Q: The target is FeoA, a small protein involved in bacterial ferrous iron uptake. Its sequence, possibly a single domain, is: MPNNVCLLSDLTPGDSAIITSISEEAPDAVRRRLNDLGFAPGTPITMTRRAPMGDPSMFRLRDYNICLRKSEAQQLHVTTPTSP

The starting binder is an antibody Fv, numbered sequentially along each chain: VH: DVQLQESGPSLVKPSQTLSLTCSVTGDSVTSGKWSWIRKFPGNRLEYMGYVSNIGKSAYNPSLKSRISITRDTSKNQYYLDLNSVTTEDTATYYCANGLLLYWGQGTLVTVSA VL: DIVLTQSPATLSVTPGNSVSLSCRASQSAGVGLHWYQQKSHESPRLLIKAAKYRDSGIPSRFSGSGSGTDFTLSINSVETEDFGMYFCQQFNSWPPTFGGGTKLEIK

Here is the predicted structure of the unmutated complex.
């Protein structure tokens, strides 16, 4: 398995990543919603902010922002650049 | 939609500081990390470092005490300063976003006495 | 630092034929590897993200595969516009590093 794969829910503000897959265990409704919103494998994404209570988080895709709850974001596997 | 453009001098004398500006349109310098990369004669590419969404910087250890990357959020620009240059710093300098998906056109900087 | 070794250094091909370009990492880069094309006097053009995902607008004749230490960029039915330099770049370990490049030229 790739060493730098993590969950979209693991990102913090300012982190960018590329979506690699949607969990095979994701509920069908969540999978459809994530695909409809543009969270497909290969898509670049940036985590921009988290609500004060810790959920939901805002993500930016190309030209628009979308909020996801942790229960949705945890269904997305991503690869992200390391830092020192 | 995201565009980056480098600007600055094309000639710098040895021992001086090389200073470049990257102007960003279509995105905010506060939304993520913003990088500098250079390409030497002979096609060798080197990642130099970034400035983050909160203004913190990280640098390639090879450039350690000589490099500074900063930003000006009001101008939506970020900057490269490379101190004490030598002829070995002659390269084309590029700015790019944090995932290295969008690159500027590059600017050749020659270090010559 | 992860060293990326690209081979061959130069690859001569007749348009219409297919080629594979190799990028080997000195230690695992996971899937954290991009492929770029760079033509003379231009900036790098992103082709493949994260080992296998074509960037928007990249022709389907380009594909990427591999993970860990061995990565391949394949070009099916090379076109005259494809000639130029190709670089791999890893982002799995700090600092990010680039391969030395493969020059694709007309035979």
């Amino acid at each position: 398995m790739p060493n730098n794969v993590c969950l979209l829910s693991d990102l913090t503000p300012g982190d960018s990543a590329i979506i690699t897959s949607i969990s095979e265990e994701a509920p069908d409704a969540v999978r459809r919603r994530l695909n409809d919103l543009g969270f497909a494998p290969g898509t670049p994404i940036t985590m921009t902010r988290r609500a004060p209570m810790g959920d939901p988080s805002m993500f930016r895709l190309r030209d628009y922002n979308i909020c996801l709850r942790k229960s949705e974001a945890q269904q997305l596997h991503v690869t992200t650049p390391t830092s020192p | 939609d995201v565009q980056l453009q480098e600007s600055g001098p094309s000639l710098v004398k040895p021992s001086q500081t090389l200073s470049l500006t990257c102007s960003v349109t279509g995105d905010s310098v506060t939304s993520g990390k913003w990088s500098w990369i250079r390409k030497f004669p002979g096609n060798r590419l080197e990642y130099m470092g970034y400035v983050s969404n909160i203004g913190k910087s990280a640098y390639n250890p090879s450039l350690k005490s000589r490099i500074s990357i900063t930003r000006d959020t009001s101008k939506n620009q970020y900057y490269l300063d490379l101190n004490s240059v030598t002829t070995e710093d002659t390269a084309t300098y590029y700015c790019a976003n944090g995932l290295l998906l969008y690159w500027g056109q590059g600017t050749l900087v020659t270090v010559s006495a | 630092d992860i060293v990326l070794t690209q081979s061959p250094a130069t690859l001569s091909v007749t348009p219409g034929n297919s080629v594979s370009l190799s990028c080997r990492a000195s230690q695992s880069a996971g899937v954290g590897l991009h492929w770029y094309q760079q033509k003379s006097h231009e900036s790098p053009r992103l082709l493949i993200k994260a080992a296998k995902y074509r960037d928007s607008g990249i022709p389907s004749r380009f594909s990427g595969s591999g993970s860990g230490t061995d990565f391949t960029l394949s070009i099916n039915s090379v076109e005259t516009e494809d000639f130029g330099m190709y670089f791999c770049q890893q982002f799995n370990s700090w600092p990010p590093t680039f391969g030395g490049g493969t020059k694709l030229e007309i035979k």

Where does it sit?

A: It covers strands around target residues G14 to T20 and G42 to T48, reaching R60, the N-terminal loop and the C-terminal stretch from T79 to P84. All structures and binding effects described here are computed predictions, not laboratory measurements.

Q: What does heavy-chain T30->S do?

A: T30, in CDR-H1, has no lasting contact with the target. Predicted binding is unchanged, so the starting design remains the running best. Serine makes no steady contact either, which probably explains why the missing methyl group matters little.

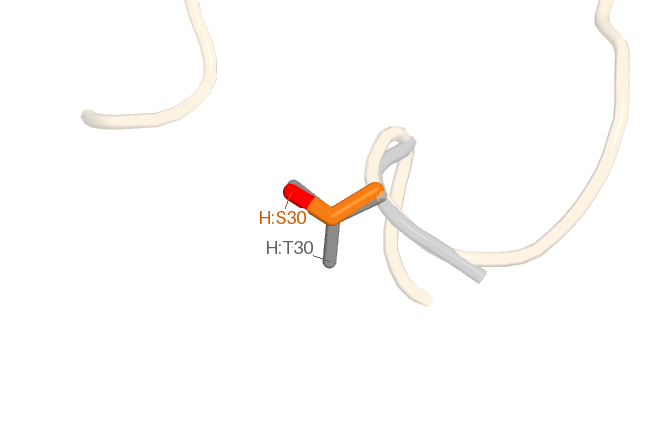
Heavy-chain T30->S, with the old side chain gray and the new orange; target residues, blue in close-ups, are too distant to appear here. Throughout, dashed lines are the polar contacts of just the one model drawn; some don't hold up in repeat predictions, and the text doesn't count them.

Q: And heavy-chain N53->Y?

A: N53, in CDR-H2, rests against target G14. Computed binding goes down. Tyrosine lies against target P13 and G14 and hydrogen-bonds to the P13 backbone, and further contacts form elsewhere, so the contacts do not explain the loss.

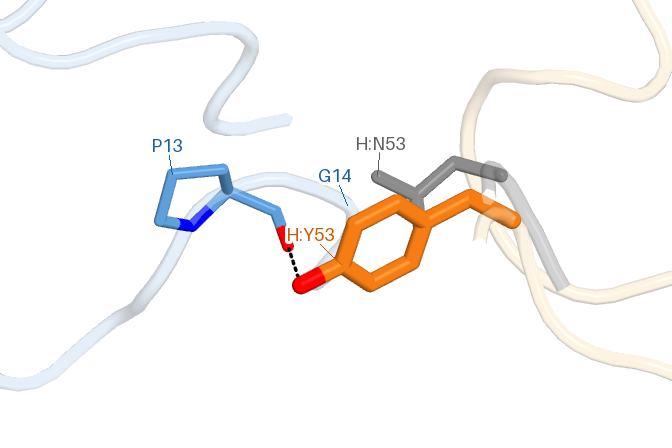
Heavy-chain N53->Y beside target P13 and G14.

Q: What about light-chain G32->M + W94->D?

A: G32 grazes target N4, while W94 covers target S83 and P84 and hydrogen-bonds to T82 through its backbone. The pair brings a large predicted loss. Methionine reaches target N4 and T79 to P81, but light-chain F91 loses T79 and T80. Aspartate only brushes S83, and heavy-chain A58 loses P84. Crowding by methionine, removal of the tryptophan ring, or both could be responsible.

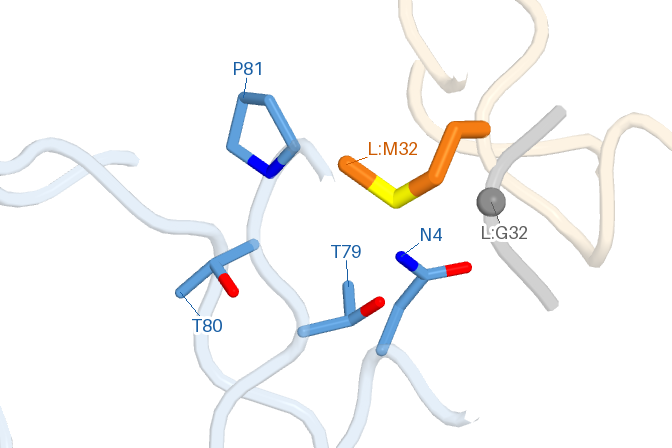
Light-chain G32->M with target N4, T79, T80 and P81.

Q: How does heavy-chain L100->P + light-chain F91->M fare?

A: L100 has no persistent contact. F91 lies along target T79, T80 and P81 and shares a backbone hydrogen bond with T82. This design is expected to reduce affinity sharply. The antibody sits differently, with proline only skimming target N4 and T79, and methionine skimming S21. Proline may distort CDR-H3, but the two effects cannot be separated here.

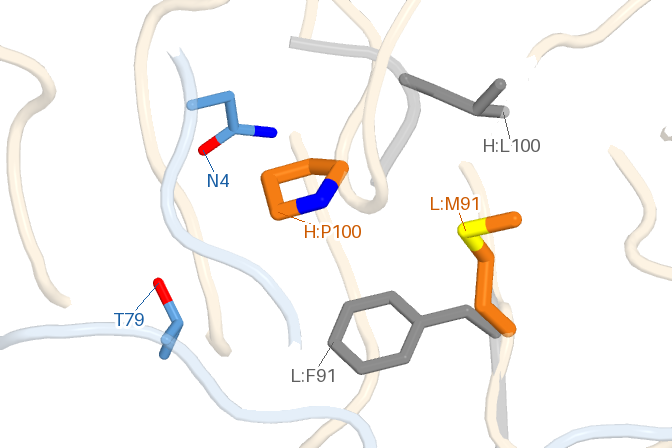
Heavy-chain L100->P + light-chain F91->M near target N4 and T79, with the old binder laid onto the new pose.

Q: And light-chain A50->G + N92->D?

A: A50 touches target I18, and N92 sits against target N4 and hydrogen-bonds to it. Predicted binding is greatly reduced. Glycine hardly reaches I18, while aspartate stays against N4 and bonds to its backbone. The cost may come from losing a small hydrophobic contact, from placing a charge at the interface, or both.

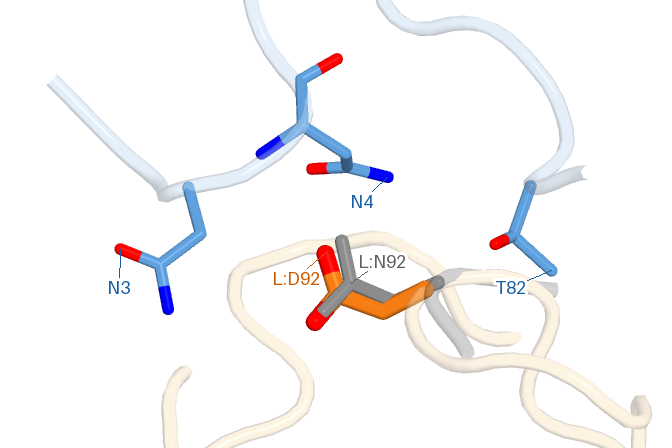
Light-chain N92->D with target N3, N4 and T82.

Q: What comes of heavy-chain N53->V + L101->R?

A: N53 meets target G14, and L101 leans on target P44. Computed binding goes down steeply. The antibody cannot be placed reliably, so there are no new contacts to read. A charged arginine may suit the proline surface poorly, though valine could also contribute.

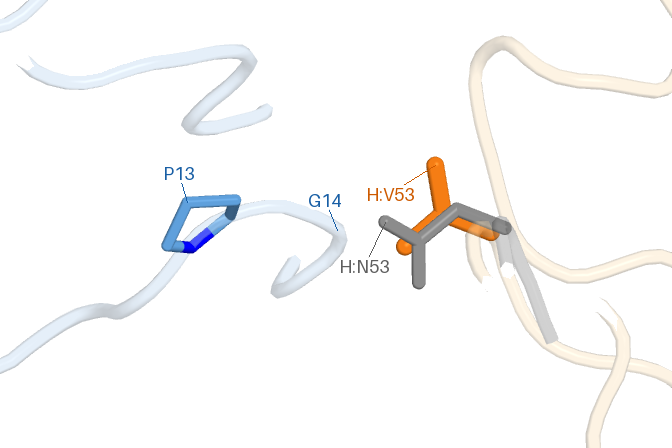
Heavy-chain N53->V near target P13 and G14, with the variant laid onto the earlier design's pose.

Q: What happens with light-chain W94->F?

A: W94, in CDR-L3, contacts target T82, S83 and P84. Computed binding holds level, and the mutation is not kept. Phenylalanine retains only the P84 contact, suggesting that a smaller aromatic ring against that proline is enough.

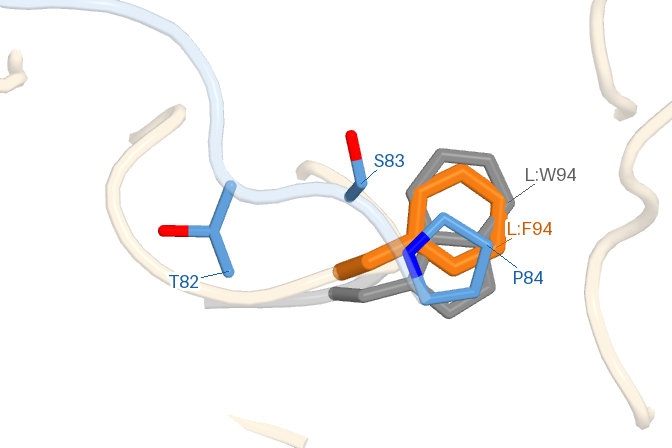
Light-chain W94->F beside target T82, S83 and P84.

Q: And its neighbour, light-chain S93->T?

A: S93 only brushes target T82. Predicted binding is unchanged. Threonine is just as peripheral, so its extra methyl group seems to have little to do.

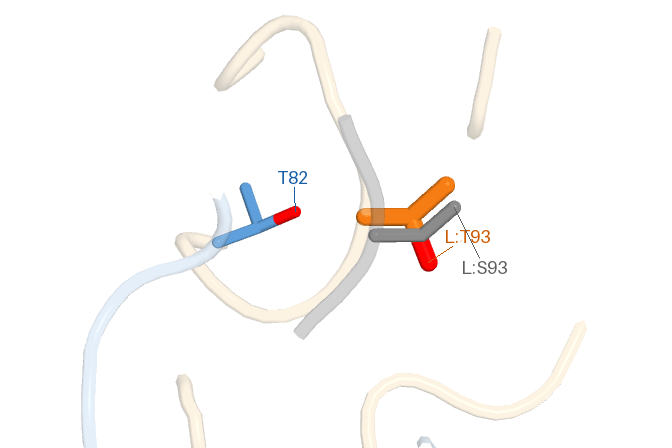
Light-chain S93->T next to target T82.

Q: What about heavy-chain L99->M + light-chain Y53->H?

A: L99 sits against target S16, A17 and P81. Y53 covers target P41 and G42 and hydrogen-bonds to the T20 backbone. Expected affinity stays about the same. Methionine adds target I18 to leucine's contacts, and histidine keeps P41 and G42 without the hydrogen bond. That bond may be dispensable, or the changes may cancel.

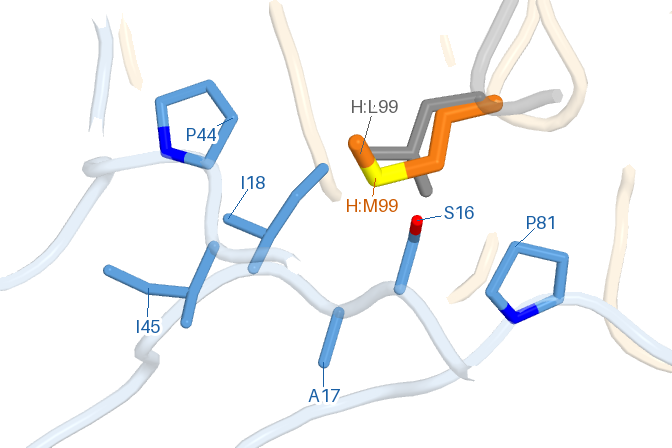
Heavy-chain L99->M among target S16, A17, I18, P44, I45 and P81.

Q: And light-chain G32->S + S93->N?

A: The old residues graze target N4 and T82, respectively. There is no predicted gain or loss. Serine hydrogen-bonds to target T79, and asparagine remains marginal. Light-chain W94 and P96 settle against T82, but light-chain V31 loses T79 and light-chain N92 loosens against N4, so the exchange plausibly evens out.

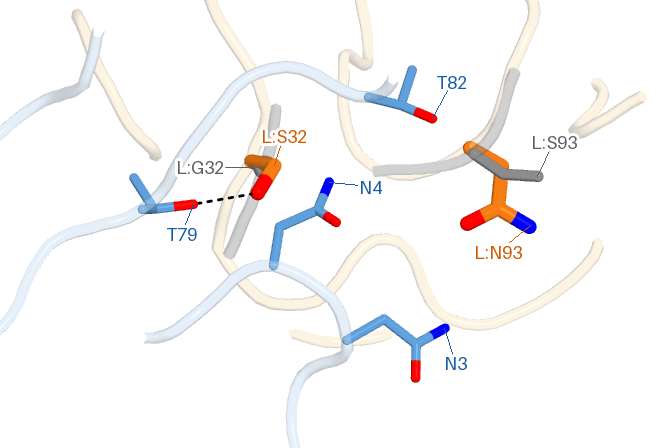
Light-chain G32->S + S93->N with target N3, N4, T79 and T82.

Q: How does light-chain F91->I do?

A: F91 spans target T79 to P81, with its backbone bonded to T82. The design underperforms badly in silico. Isoleucine keeps P81 and the backbone bond but lets go of T79 and T80. A branched side chain probably cannot cover this stretch as a flat ring does.

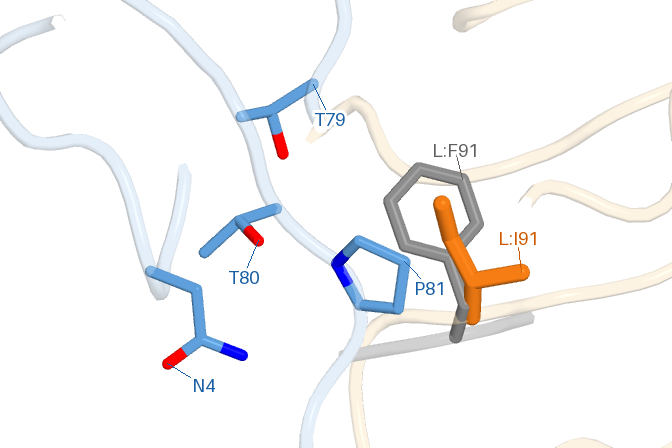
Light-chain F91->I beside target N4, T79, T80 and P81.

Q: And heavy-chain G98->N?

A: G98, in CDR-H3, scarcely reaches target P81. Predicted binding is improved, and this becomes the running best. Asparagine rests on P81, while heavy-chain L99 gains target I18 and light-chain W94 settles against target T82. The side chain likely fills space that glycine left empty.

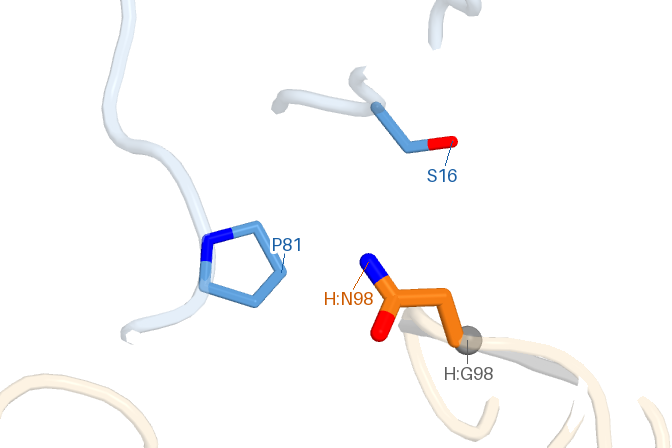
Heavy-chain G98->N with target S16 and P81.

Q: On that background, what does heavy-chain G32->E do?

A: G32, in CDR-H1, skims target G14. Computed binding stays level, and the mutation is set aside. Glutamate forms a salt bridge with target R60, whose benefit may be offset by the cost of pulling the charges away from water.

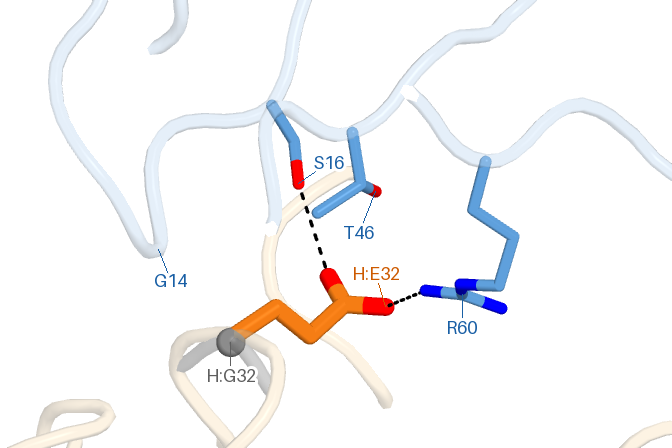
Heavy-chain G32->E near target G14, S16, T46 and R60.

Q: What about light-chain F91->M + W94->F?

A: Between them, the two old rings cover target T79 through P84. The result is a predicted loss. Both positions still bond to T82, but their side chains meet only P81 and P84, respectively. Heavy-chain N98 and L99 also lose contacts. Since W94->F alone is neutral on the starting design, methionine is the likelier cause.

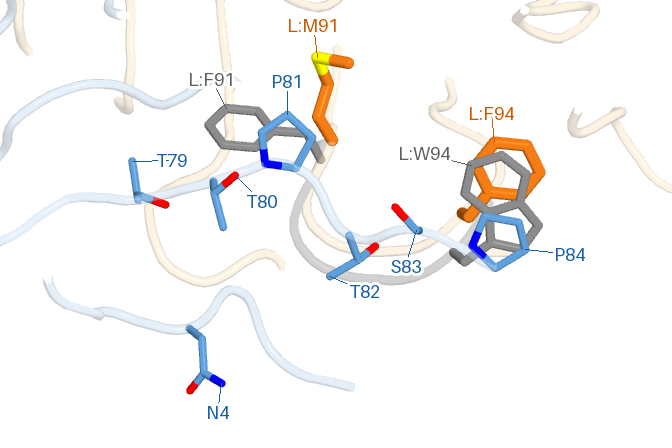
Light-chain F91->M + W94->F with target N4 and T79 to P84.

Q: And heavy-chain G32->E + light-chain Y53->F?

A: G32 grazes target G14, while Y53 lies over target P41 and G42 and bonds to the T20 backbone. The pair is expected to enhance affinity, and both mutations join the running best. Phenylalanine keeps P41 and G42 and trades the hydrogen bond for close contact with T20. Glutamate only brushes target G14, S16 and T46, with no salt bridge this time, and heavy-chain D27 now leans on target R60. Glutamate alone is neutral, which points to the less polar ring, though the two may act together.

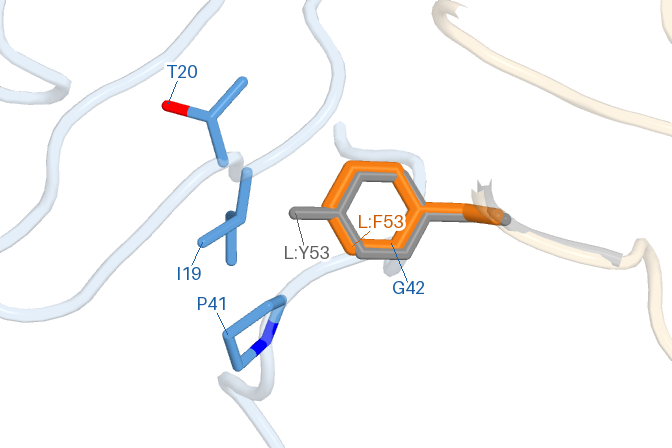
Light-chain Y53->F among target I19, T20, P41 and G42.

Q: How does heavy-chain N53->K + light-chain V31->T fare?

A: N53 now bonds to the target P13 backbone besides touching G14, and V31 sits against target P2 and T79. Predicted binding is reduced. Lysine lies along P13 and G14 without the bond, and threonine holds no lasting contact. Either loss could account for the drop.

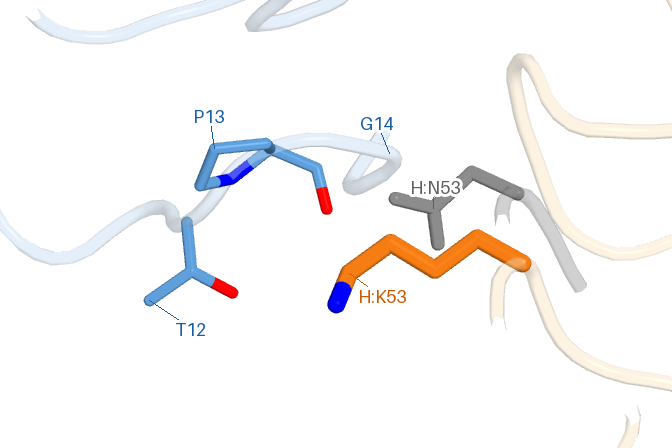
Heavy-chain N53->K beside target T12, P13 and G14.

Q: And light-chain A50->Y + D55->Q?

A: A50 touches target I18, and D55 forms a salt bridge with target R62. Computed binding goes down sharply, and no reliable arrangement of the complex emerges. Tyrosine may be too large for alanine's space, and glutamine removes the charge, but neither mutation is tested alone.

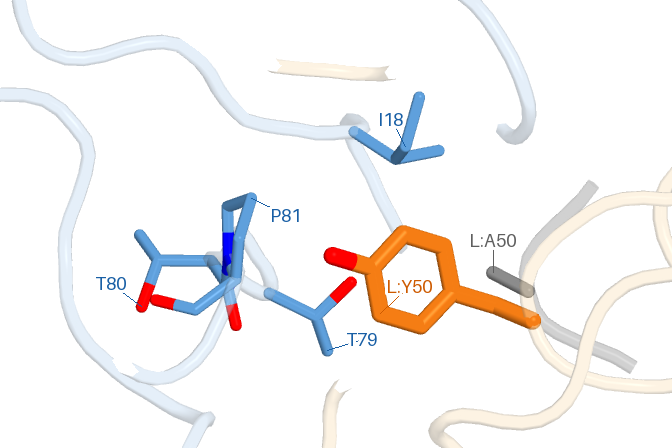
Light-chain A50->Y with target I18, T79, T80 and P81.

Q: Which design comes out best overall?

A: The one carrying heavy-chain G32->E + heavy-chain G98->N + light-chain Y53->F, which outperforms the start in silico. In its confidently predicted interface, heavy-chain N98 hydrogen-bonds to target S16. Its sequence is: VH: DVQLQESGPSLVKPSQTLSLTCSVTGDSVTSEKWSWIRKFPGNRLEYMGYVSNIGKSAYNPSLKSRISITRDTSKNQYYLDLNSVTTEDTATYYCANNLLLYWGQGTLVTVSA VL: DIVLTQSPATLSVTPGNSVSLSCRASQSAGVGLHWYQQKSHESPRLLIKAAKFRDSGIPSRFSGSGSGTDFTLSINSVETEDFGMYFCQQFNSWPPTFGGGTKLEIK

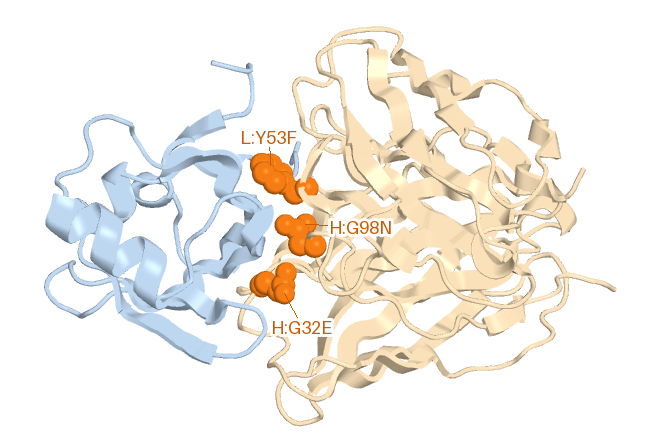
The whole final complex, with the target pale blue, the binder pale orange and the side chains that differ from the start as orange spheres.

Q: So what does this target want from a binder?

A: The predictions favor aromatic rings along the target's C-terminal stretch: phenylalanine at light-chain 91, and tryptophan or phenylalanine at light-chain 94. They favor nonpolar cover for the patch around target I18, P41 and P44, supplied by heavy-chain L99 and L101 and light-chain A50 and F53, with asparagine preferred to glycine at heavy-chain 98. Complementary charges complete the modelled interface, with heavy-chain D27 and K33 meeting target R60 and D15, and light-chain D55 meeting target R62.

They disfavor isoleucine, and probably methionine, at light-chain 91, and tyrosine at heavy-chain 53. On the weaker evidence of paired mutations, they also argue against resizing light-chain A50, replacing light-chain V31 or D55, putting proline at heavy-chain 100, and adding charge at light-chain 92 or 94 or heavy-chain 101.